# Minibinder design against 1-acyl-sn-glycerol-3-phosphate acyltransferase

The target was 1-acyl-sn-glycerol-3-phosphate acyltransferase from Eubacteriales.

Target sequence: MPYLWIFYGVYFLIKLYIKRTKFQILKKNMTQEEIDSYAYKEVKSLAKSLVDVTGSTVNVVGEENIPEGSCVFVGNHQANYDILAMLGFINKPIGFIAKKELMKLPAVNYWMKQIHCVFMDREDPRDSVRSIIEGVENLKKGYSMVIYPEGTRSQGPNMGEFKKGAMKLATKAGVPIVPVTINNTYEIFEAQKGKKVKASKVDIIISKPIETRGLSKEEQNNLSEFIKDIIQKNLNKIL

Starting minibinder, 78 residues: MTIEELLEELEKVESYEDLTAFFEENEDLFDENVEYFPDGITADDFLILLDFYGEDDFDILSRFKDELIDDARRRLRR

This is the structural model for those sequences.
């Protein structure tokens, strides 16, 4: 029913604005810790709603591997619903590195800022350096992030090349890397070639954290392939 | 190698792969001379930037490289 998706979209936008208004009033009497906790809960609820409305289920394995402090989740990237599945179903506050164009979406950009997403302007390398430094500072302050080292969505079950940038952010901040495997998000929309939304059984596997402090330069340079192998092994188990 | 020689070698770089190799090989010398680069960029910062951009965006990276060289040469003259 394509018309139901339009009505749900309008409903969701109204909900975003109502929640924003309420949060701006409530913030006046909150500490930063209370603000961060509230934002995490609201974004998790919003993301879960966007996944649930597709009829999809999300199975999460390995939640015990999520460290207490800040970390970088490094995952394969199949589809846009990867982001929503992570936000809605992982029990840890997380942010993302996002394209600066997303700041044009006023309701969405508000909530992305509240969870400490970093916006990067790829047209401006100086701003991009500042954005990378901001990401490292967020990690050192105790905020976690998800980074997709493939650079683009695979839109299928096969992974692309893993770029090293995500691992270097983690090693520079001195925080653990948590490999994350995600599968079947491409079935929701991308595999339907824009014609409909299809329910999927999404799998998320959270692997054991990799400590980054004390790694040699050679070990740091090999992290991307090591993490890719972990994720590939998990994908092979699911498929 | 001097800062002037470092800048000459950087100017000769014409590929994403060679740019990556340059900063990997010259990290210490580049960082010792960070005062000549107005943004305060270190070799690690540049390497992270390269990884987020990738080879397809080398034209943007090359222009930024040339700007850094020009800025450094101006500061060396003063």

All structures and binding outcomes here were predicted by computation, and none was measured.

1. For the Ile48→Val + Asp71→Ala mutant, predicted binding strength stayed about the same. In binder helix 3, the smaller Val48 still reached the target's Ile132, Lys168 and Lys172, while Ala71 in helix 4 gave up a salt bridge to target Arg126. Binder Asp45 lost its bridge to target Lys172 and binder Asp57 gained one to target Lys163, so gains may have offset losses. The starting design remained the reference, the best design so far and the basis for the next mutant.

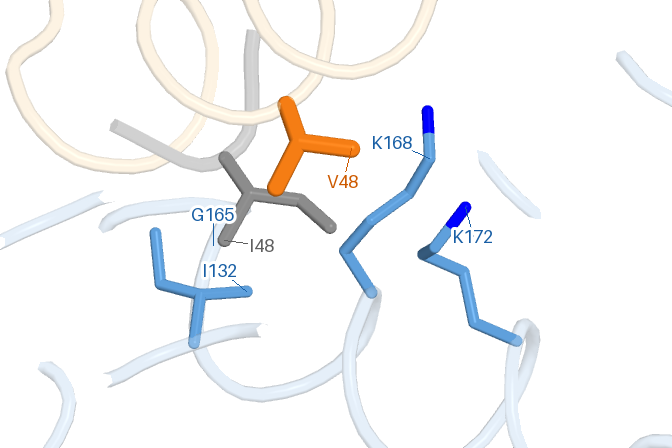
Binder Ile48→Val beside target Ile132, Lys168 and Lys172, with the old side chain gray, the new one orange and target residues blue. Dashes in these pictures mark polar contacts in a single prediction; a bond that most other predictions lack is treated as absent in the text.

2. With the reference as the baseline, Arg63→Lys + Glu67→Gln left predicted affinity about level. In binder helix 4, Arg63 had only grazed target Glu123, and Lys63 made no lasting contact. Gln67 reduced a salt bridge with target Arg126 to a marginal touch, suggesting that this bridge contributed little. Neither change was kept.

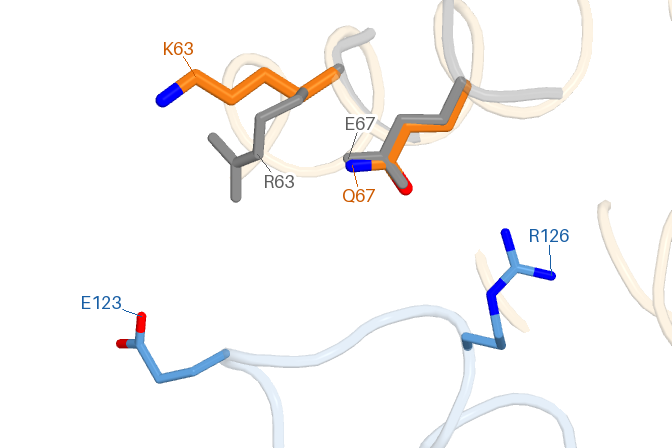
Binder Arg63→Lys + Glu67→Gln with target Glu123 and Arg126.

3. The Lys12→Glu + Asp39→Glu mutant, modelled in complex with the target, seemed to bind about as well as the reference. Binder positions 12, in helix 1, and 39, in a loop, had no stable contact with the target before or after, which fit the outcome. The reference stood.

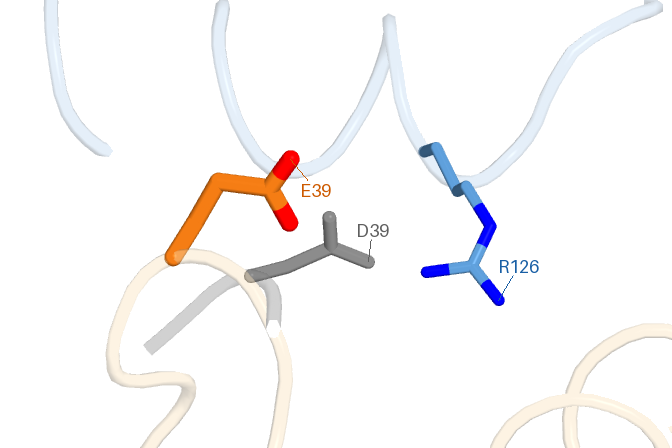
Binder Asp39→Glu near target Arg126, with the old binder superimposed on the new pose.

4. For Tyr53→Leu + Ile60→Lys, the predicted strength of binding grew. Tyr53 in binder helix 3 had hydrogen-bonded to target Arg122 and Ser128, whereas Leu53 simply rested against Arg122. In helix 4, Ile60 had touched target Pro125, and Lys60 instead formed a salt bridge with target Glu123. Binder Phe52 also reached target Met120, while binder Asp57 lost its bridge to Arg122. The new charge pair and packing may have outweighed the lost polar contacts, though neither change was tested alone. This mutant became the reference.

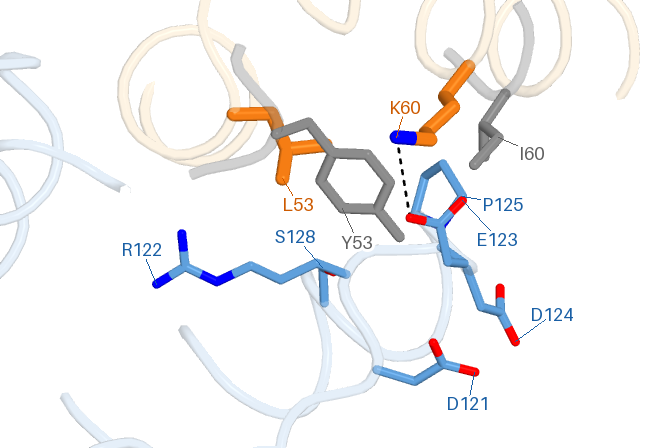
Binder Tyr53→Leu + Ile60→Lys with target Arg122, Glu123, Pro125 and Ser128.

5. Against the new reference, Leu49→Phe + Asp51→Glu sharply lowered predicted affinity. Both helix 3 positions kept their partners: Phe49 lay on target Pro125, Ser128, Val129 and Ile132, and Glu51 still paired with target Lys168. Binder Leu53 and Lys60, however, lost their packing against target Arg122 and Glu123, respectively. The larger side chains may have shifted the helix, but the contacts did not explain so large a drop. Both changes were discarded.

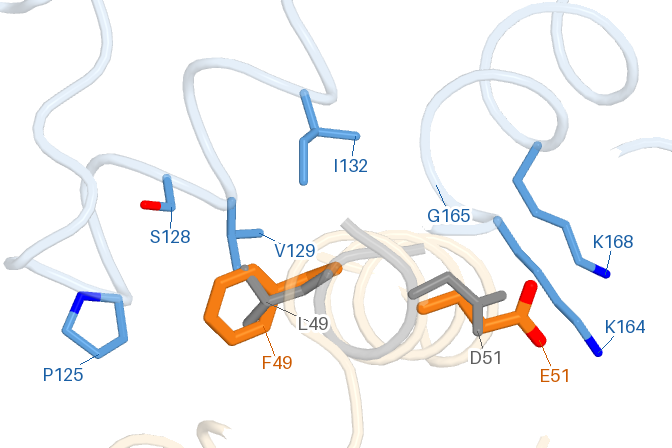
Binder Leu49→Phe + Asp51→Glu with target Pro125, Val129, Ile132, Lys164 and Lys168.

6. The Asp51→Gln + Phe52→Asp mutant, modelled on the target, appeared to be a far weaker binder. Phe52 in binder helix 3 had nestled among target Ile97, Met120, Ile132 and Gly165, and Asp52 exchanged all of these for a salt bridge to target Arg122. Neutral Gln51 lost the bridge to target Lys168. Vacating a hydrophobic pocket was a likely cost, although its share could not be separated from that of the lost bridge. The reference was retained.

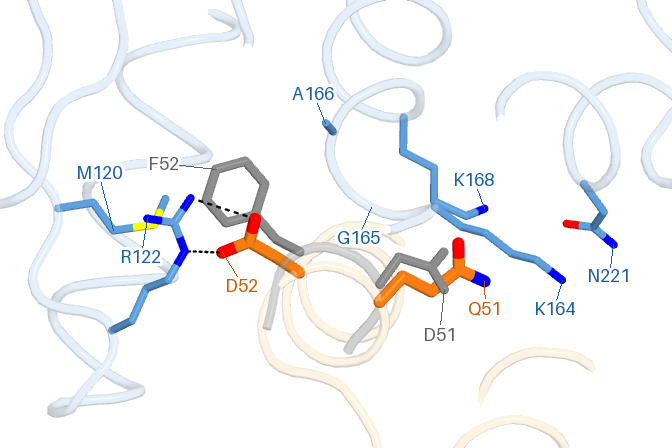
Binder Asp51→Gln + Phe52→Asp with target Met120, Arg122, Gly165 and Lys168.

7. For Asp44→Lys + Leu47→Tyr, computed binding strength fell. Asp44 in binder helix 3 had formed a salt bridge with target Lys172, and nearby Leu47 had brushed target Lys168. Neither replacement held a contact. A positive charge probably suited this lysine-rich part of the target poorly, and the changes were dropped.

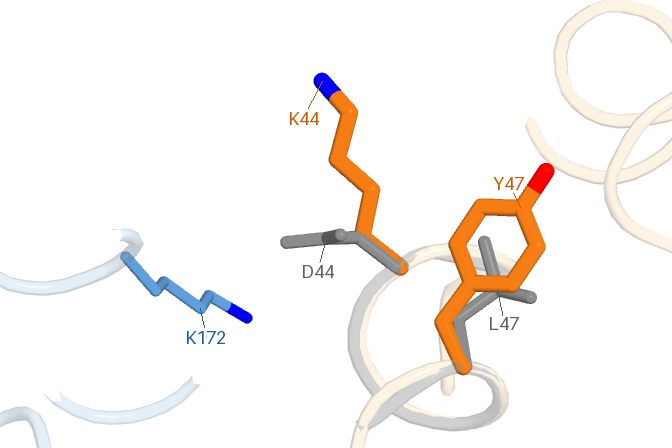
Binder Asp44→Lys + Leu47→Tyr with target Lys172.

8. Relative to the reference, Thr42→Asp + Asp57→Lys raised predicted affinity. Both positions lay in binder loops. Asp42 turned a glancing contact with target Lys172 into a salt bridge. Asp57 had been left without a steady partner, whereas Lys57 lay against target Glu123 and paired with its charge. Each new residue complemented the nearby target charge, so either or both could have helped. Both were carried into the new reference.

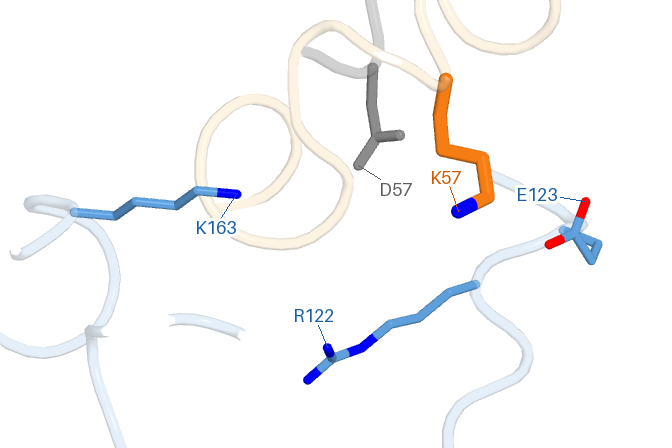
Binder Asp57→Lys with target Arg122, Glu123 and Lys163.

9. Modelled in the complex, the Lys57→Tyr + Phe64→Ile mutant seemed to bind much more weakly. Binder Tyr57 leaned on target Arg122, and the salt bridge to target Glu123 was gone. In helix 4, Ile64 kept target Pro125 and Val129 but no longer reached Arg126. Binder Leu49 also lost contact with Pro125 and Val129, and binder Asp39 lost a bridge to Arg126. Losing charge pairs and packing together plausibly explained the drop. Neither change was adopted.

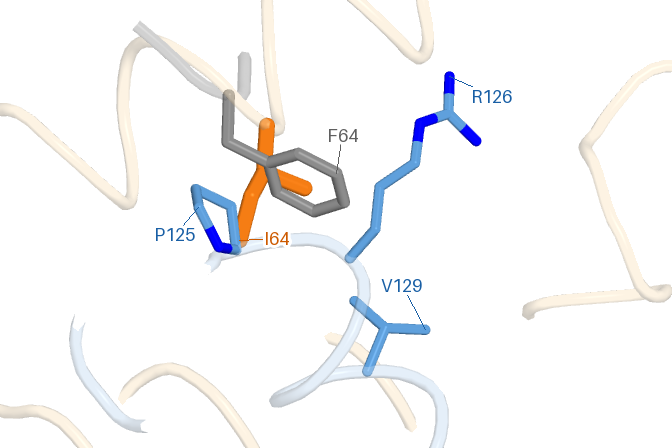
Binder Phe64→Ile with target Pro125, Arg126 and Val129.

10. For Phe30→Trp + Ile41→Ala, predicted binding strength increased. Position 30 in binder helix 2 had no steady target contact with either side chain. In the loop, Ile41 had packed against target Val129, whereas Ala41 only skimmed Val129 and Ile133. These contacts did not explain the gain, though a new one between binder Leu61 and target Pro125 hinted that the binder had settled differently. The mutant became the reference.

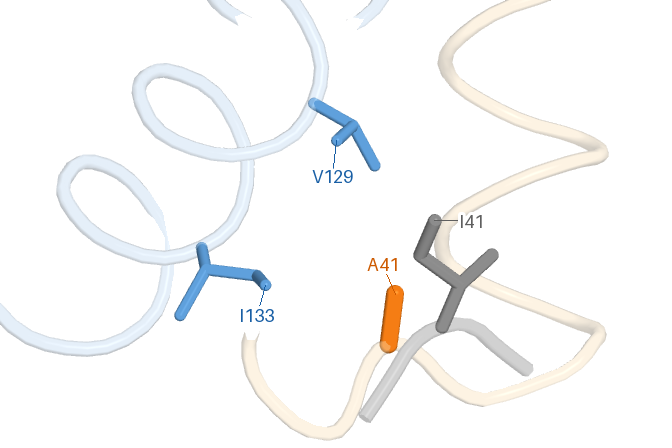
Binder Ile41→Ala with target Val129 and Ile133.

11. With that reference as the baseline, Leu49→Ile + Leu61→Phe lowered predicted affinity. Binder Ile49 kept target Ser128, Val129 and Ile132 but lost Pro125, which Phe61 in helix 4 still touched as leucine had. New contacts from binder Asp39 and Phe46, to target Arg126 and Val129 respectively, evidently did not compensate. Leucine's shape may have fitted better at one or both positions, and both leucines stayed.

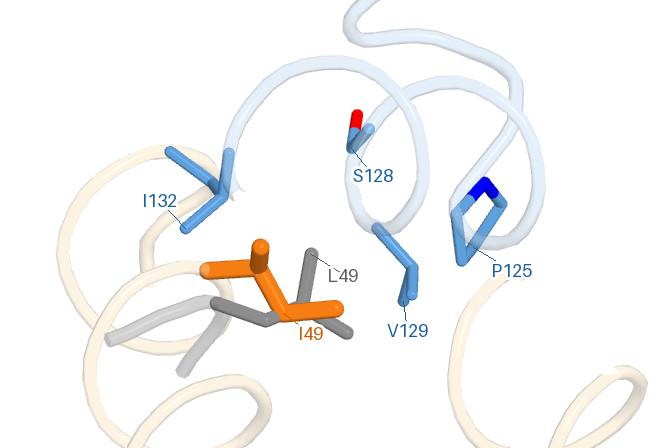
Binder Leu49→Ile with target Pro125, Ser128, Val129 and Ile132.

12. The Ile48→Arg + Leu53→Lys mutant, modelled with the target, was seemingly a far weaker binder. It could not be placed reliably, so its contacts were unknown. In the reference, binder Ile48 lay against target Ile132, Lys168 and Leu169, and binder Leu53 against target Arg122 and Pro125. Positive side chains probably suited neither the hydrophobic surface nor its basic neighbors. The changes were rejected.

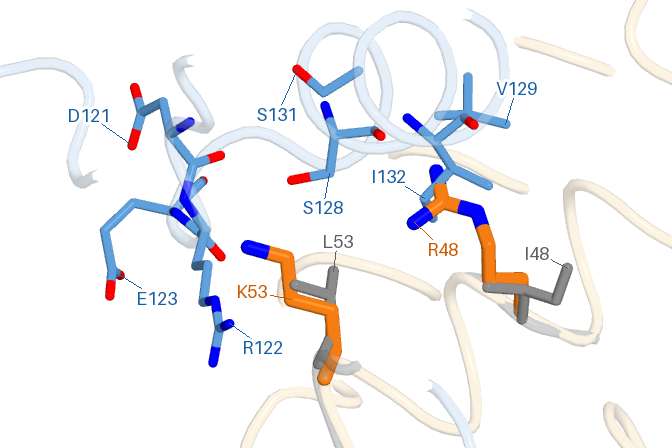
Binder Ile48→Arg + Leu53→Lys, superimposed on the earlier design's pose, with target Arg122, Ser128, Val129 and Ile132.

13. For Ile48→Tyr + Lys57→Tyr, the expected strength of binding shrank greatly. Binder Tyr48 kept target Ile132 and Leu169 and extended to Gly165 and Ala166, while binder Phe52 lost its own contact with Gly165, suggesting crowding. Binder Tyr57 offered target Glu123 a hydrogen bond in place of the salt bridge. Both mutants carrying Tyr57 fared badly, but each included a second change. The reference was unchanged.

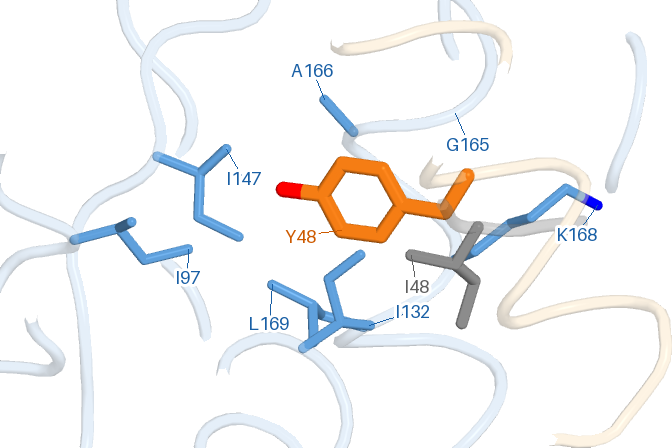
Binder Ile48→Tyr with target Ile132, Gly165, Ala166 and Leu169.

14. Compared with the reference, Leu47→Asn + Phe64→Leu reduced computed affinity. Binder position 47 only grazed target Lys168 either way. Binder Leu64 held target Pro125 and Arg126 but lost Val129. Like isoleucine earlier, leucine covered only part of the surface spanned by phenylalanine, suggesting that the broad ring mattered. Neither change was kept.

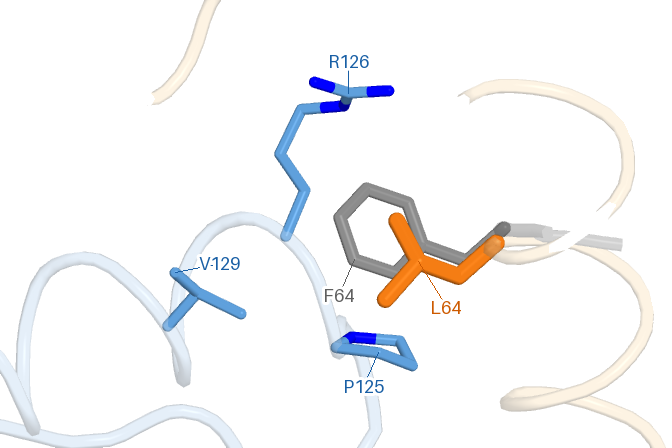
Binder Phe64→Leu with target Pro125, Arg126 and Val129.

15. The Asp42→Ser + Asp51→Asn mutant appeared to bind more weakly in the modelled complex. Binder Ser42 made a hydrogen bond to target Lys172, and binder Asn51 lay against target Lys164 and Lys168, but the salt bridges to Lys172 and Lys168 were lost. Since both neutral residues stayed in contact, the missing charge was the likely cause. Both aspartates were retained.

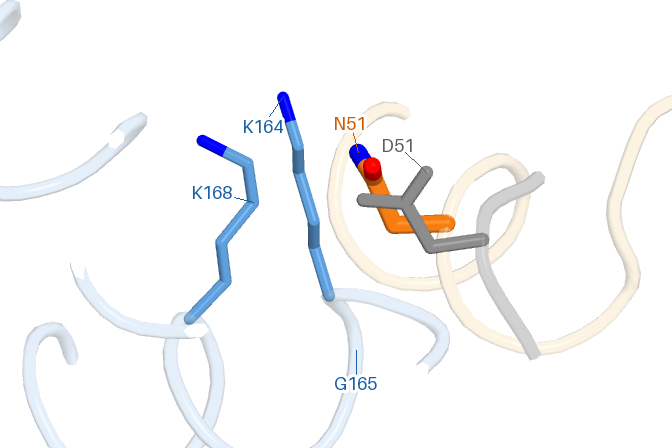
Binder Asp51→Asn with target Lys164, Gly165 and Lys168.

The best design overall was mutant 10, which carried Phe30→Trp + Ile41→Ala + Thr42→Asp + Tyr53→Leu + Asp57→Lys + Ile60→Lys. It was predicted to bind far better than the starting design, with a confidently modelled interface.

Final sequence: MTIEELLEELEKVESYEDLTAFFEENEDLWDENVEYFPDGADADDFLILLDFLGEDKFDKLSRFKDELIDDARRRLRR

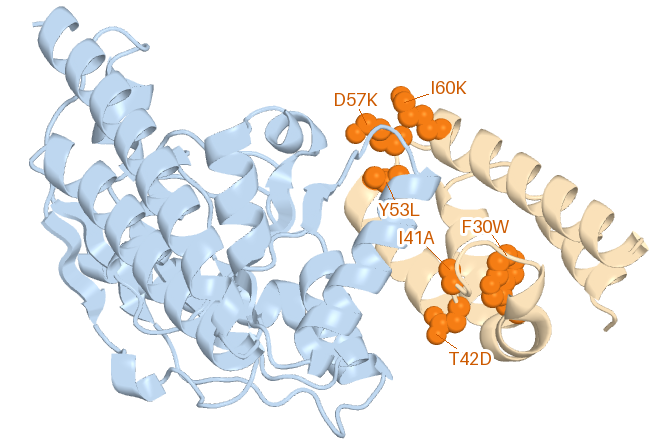
The final complex, with the target pale blue, the binder pale orange and side chains that differ from the start as orange spheres.

The predictions favored a hydrophobic center on binder helix 3. Phe52 occupied the pocket formed by target Ile97, Ile132, Ile147, Gly165 and Leu169, flanked by medium-sized aliphatic side chains at binder Ile48, Leu49 and Leu53. From helix 4, Leu61 met target Pro125, and the ring of Phe64 spanned target Pro125, Arg126 and Val129.

Around that center, they favored complementary charges: acidic residues at binder positions 42, 44, 45 and 51 facing target Lys168 and Lys172, and lysines at binder positions 57 and 60 facing target Glu123. The bridges from binder Glu67 and Asp71 to target Arg126 each seemed dispensable, though they were never removed together.

The predictions argued against charge at binder positions 48, 52 and 53, aromatic bulk at 48 and 49, a smaller side chain at 64, tyrosine at 57, and loss of the acids at 42, 44 and 51. Because every mutant paired two changes, these single-position preferences remained inferences.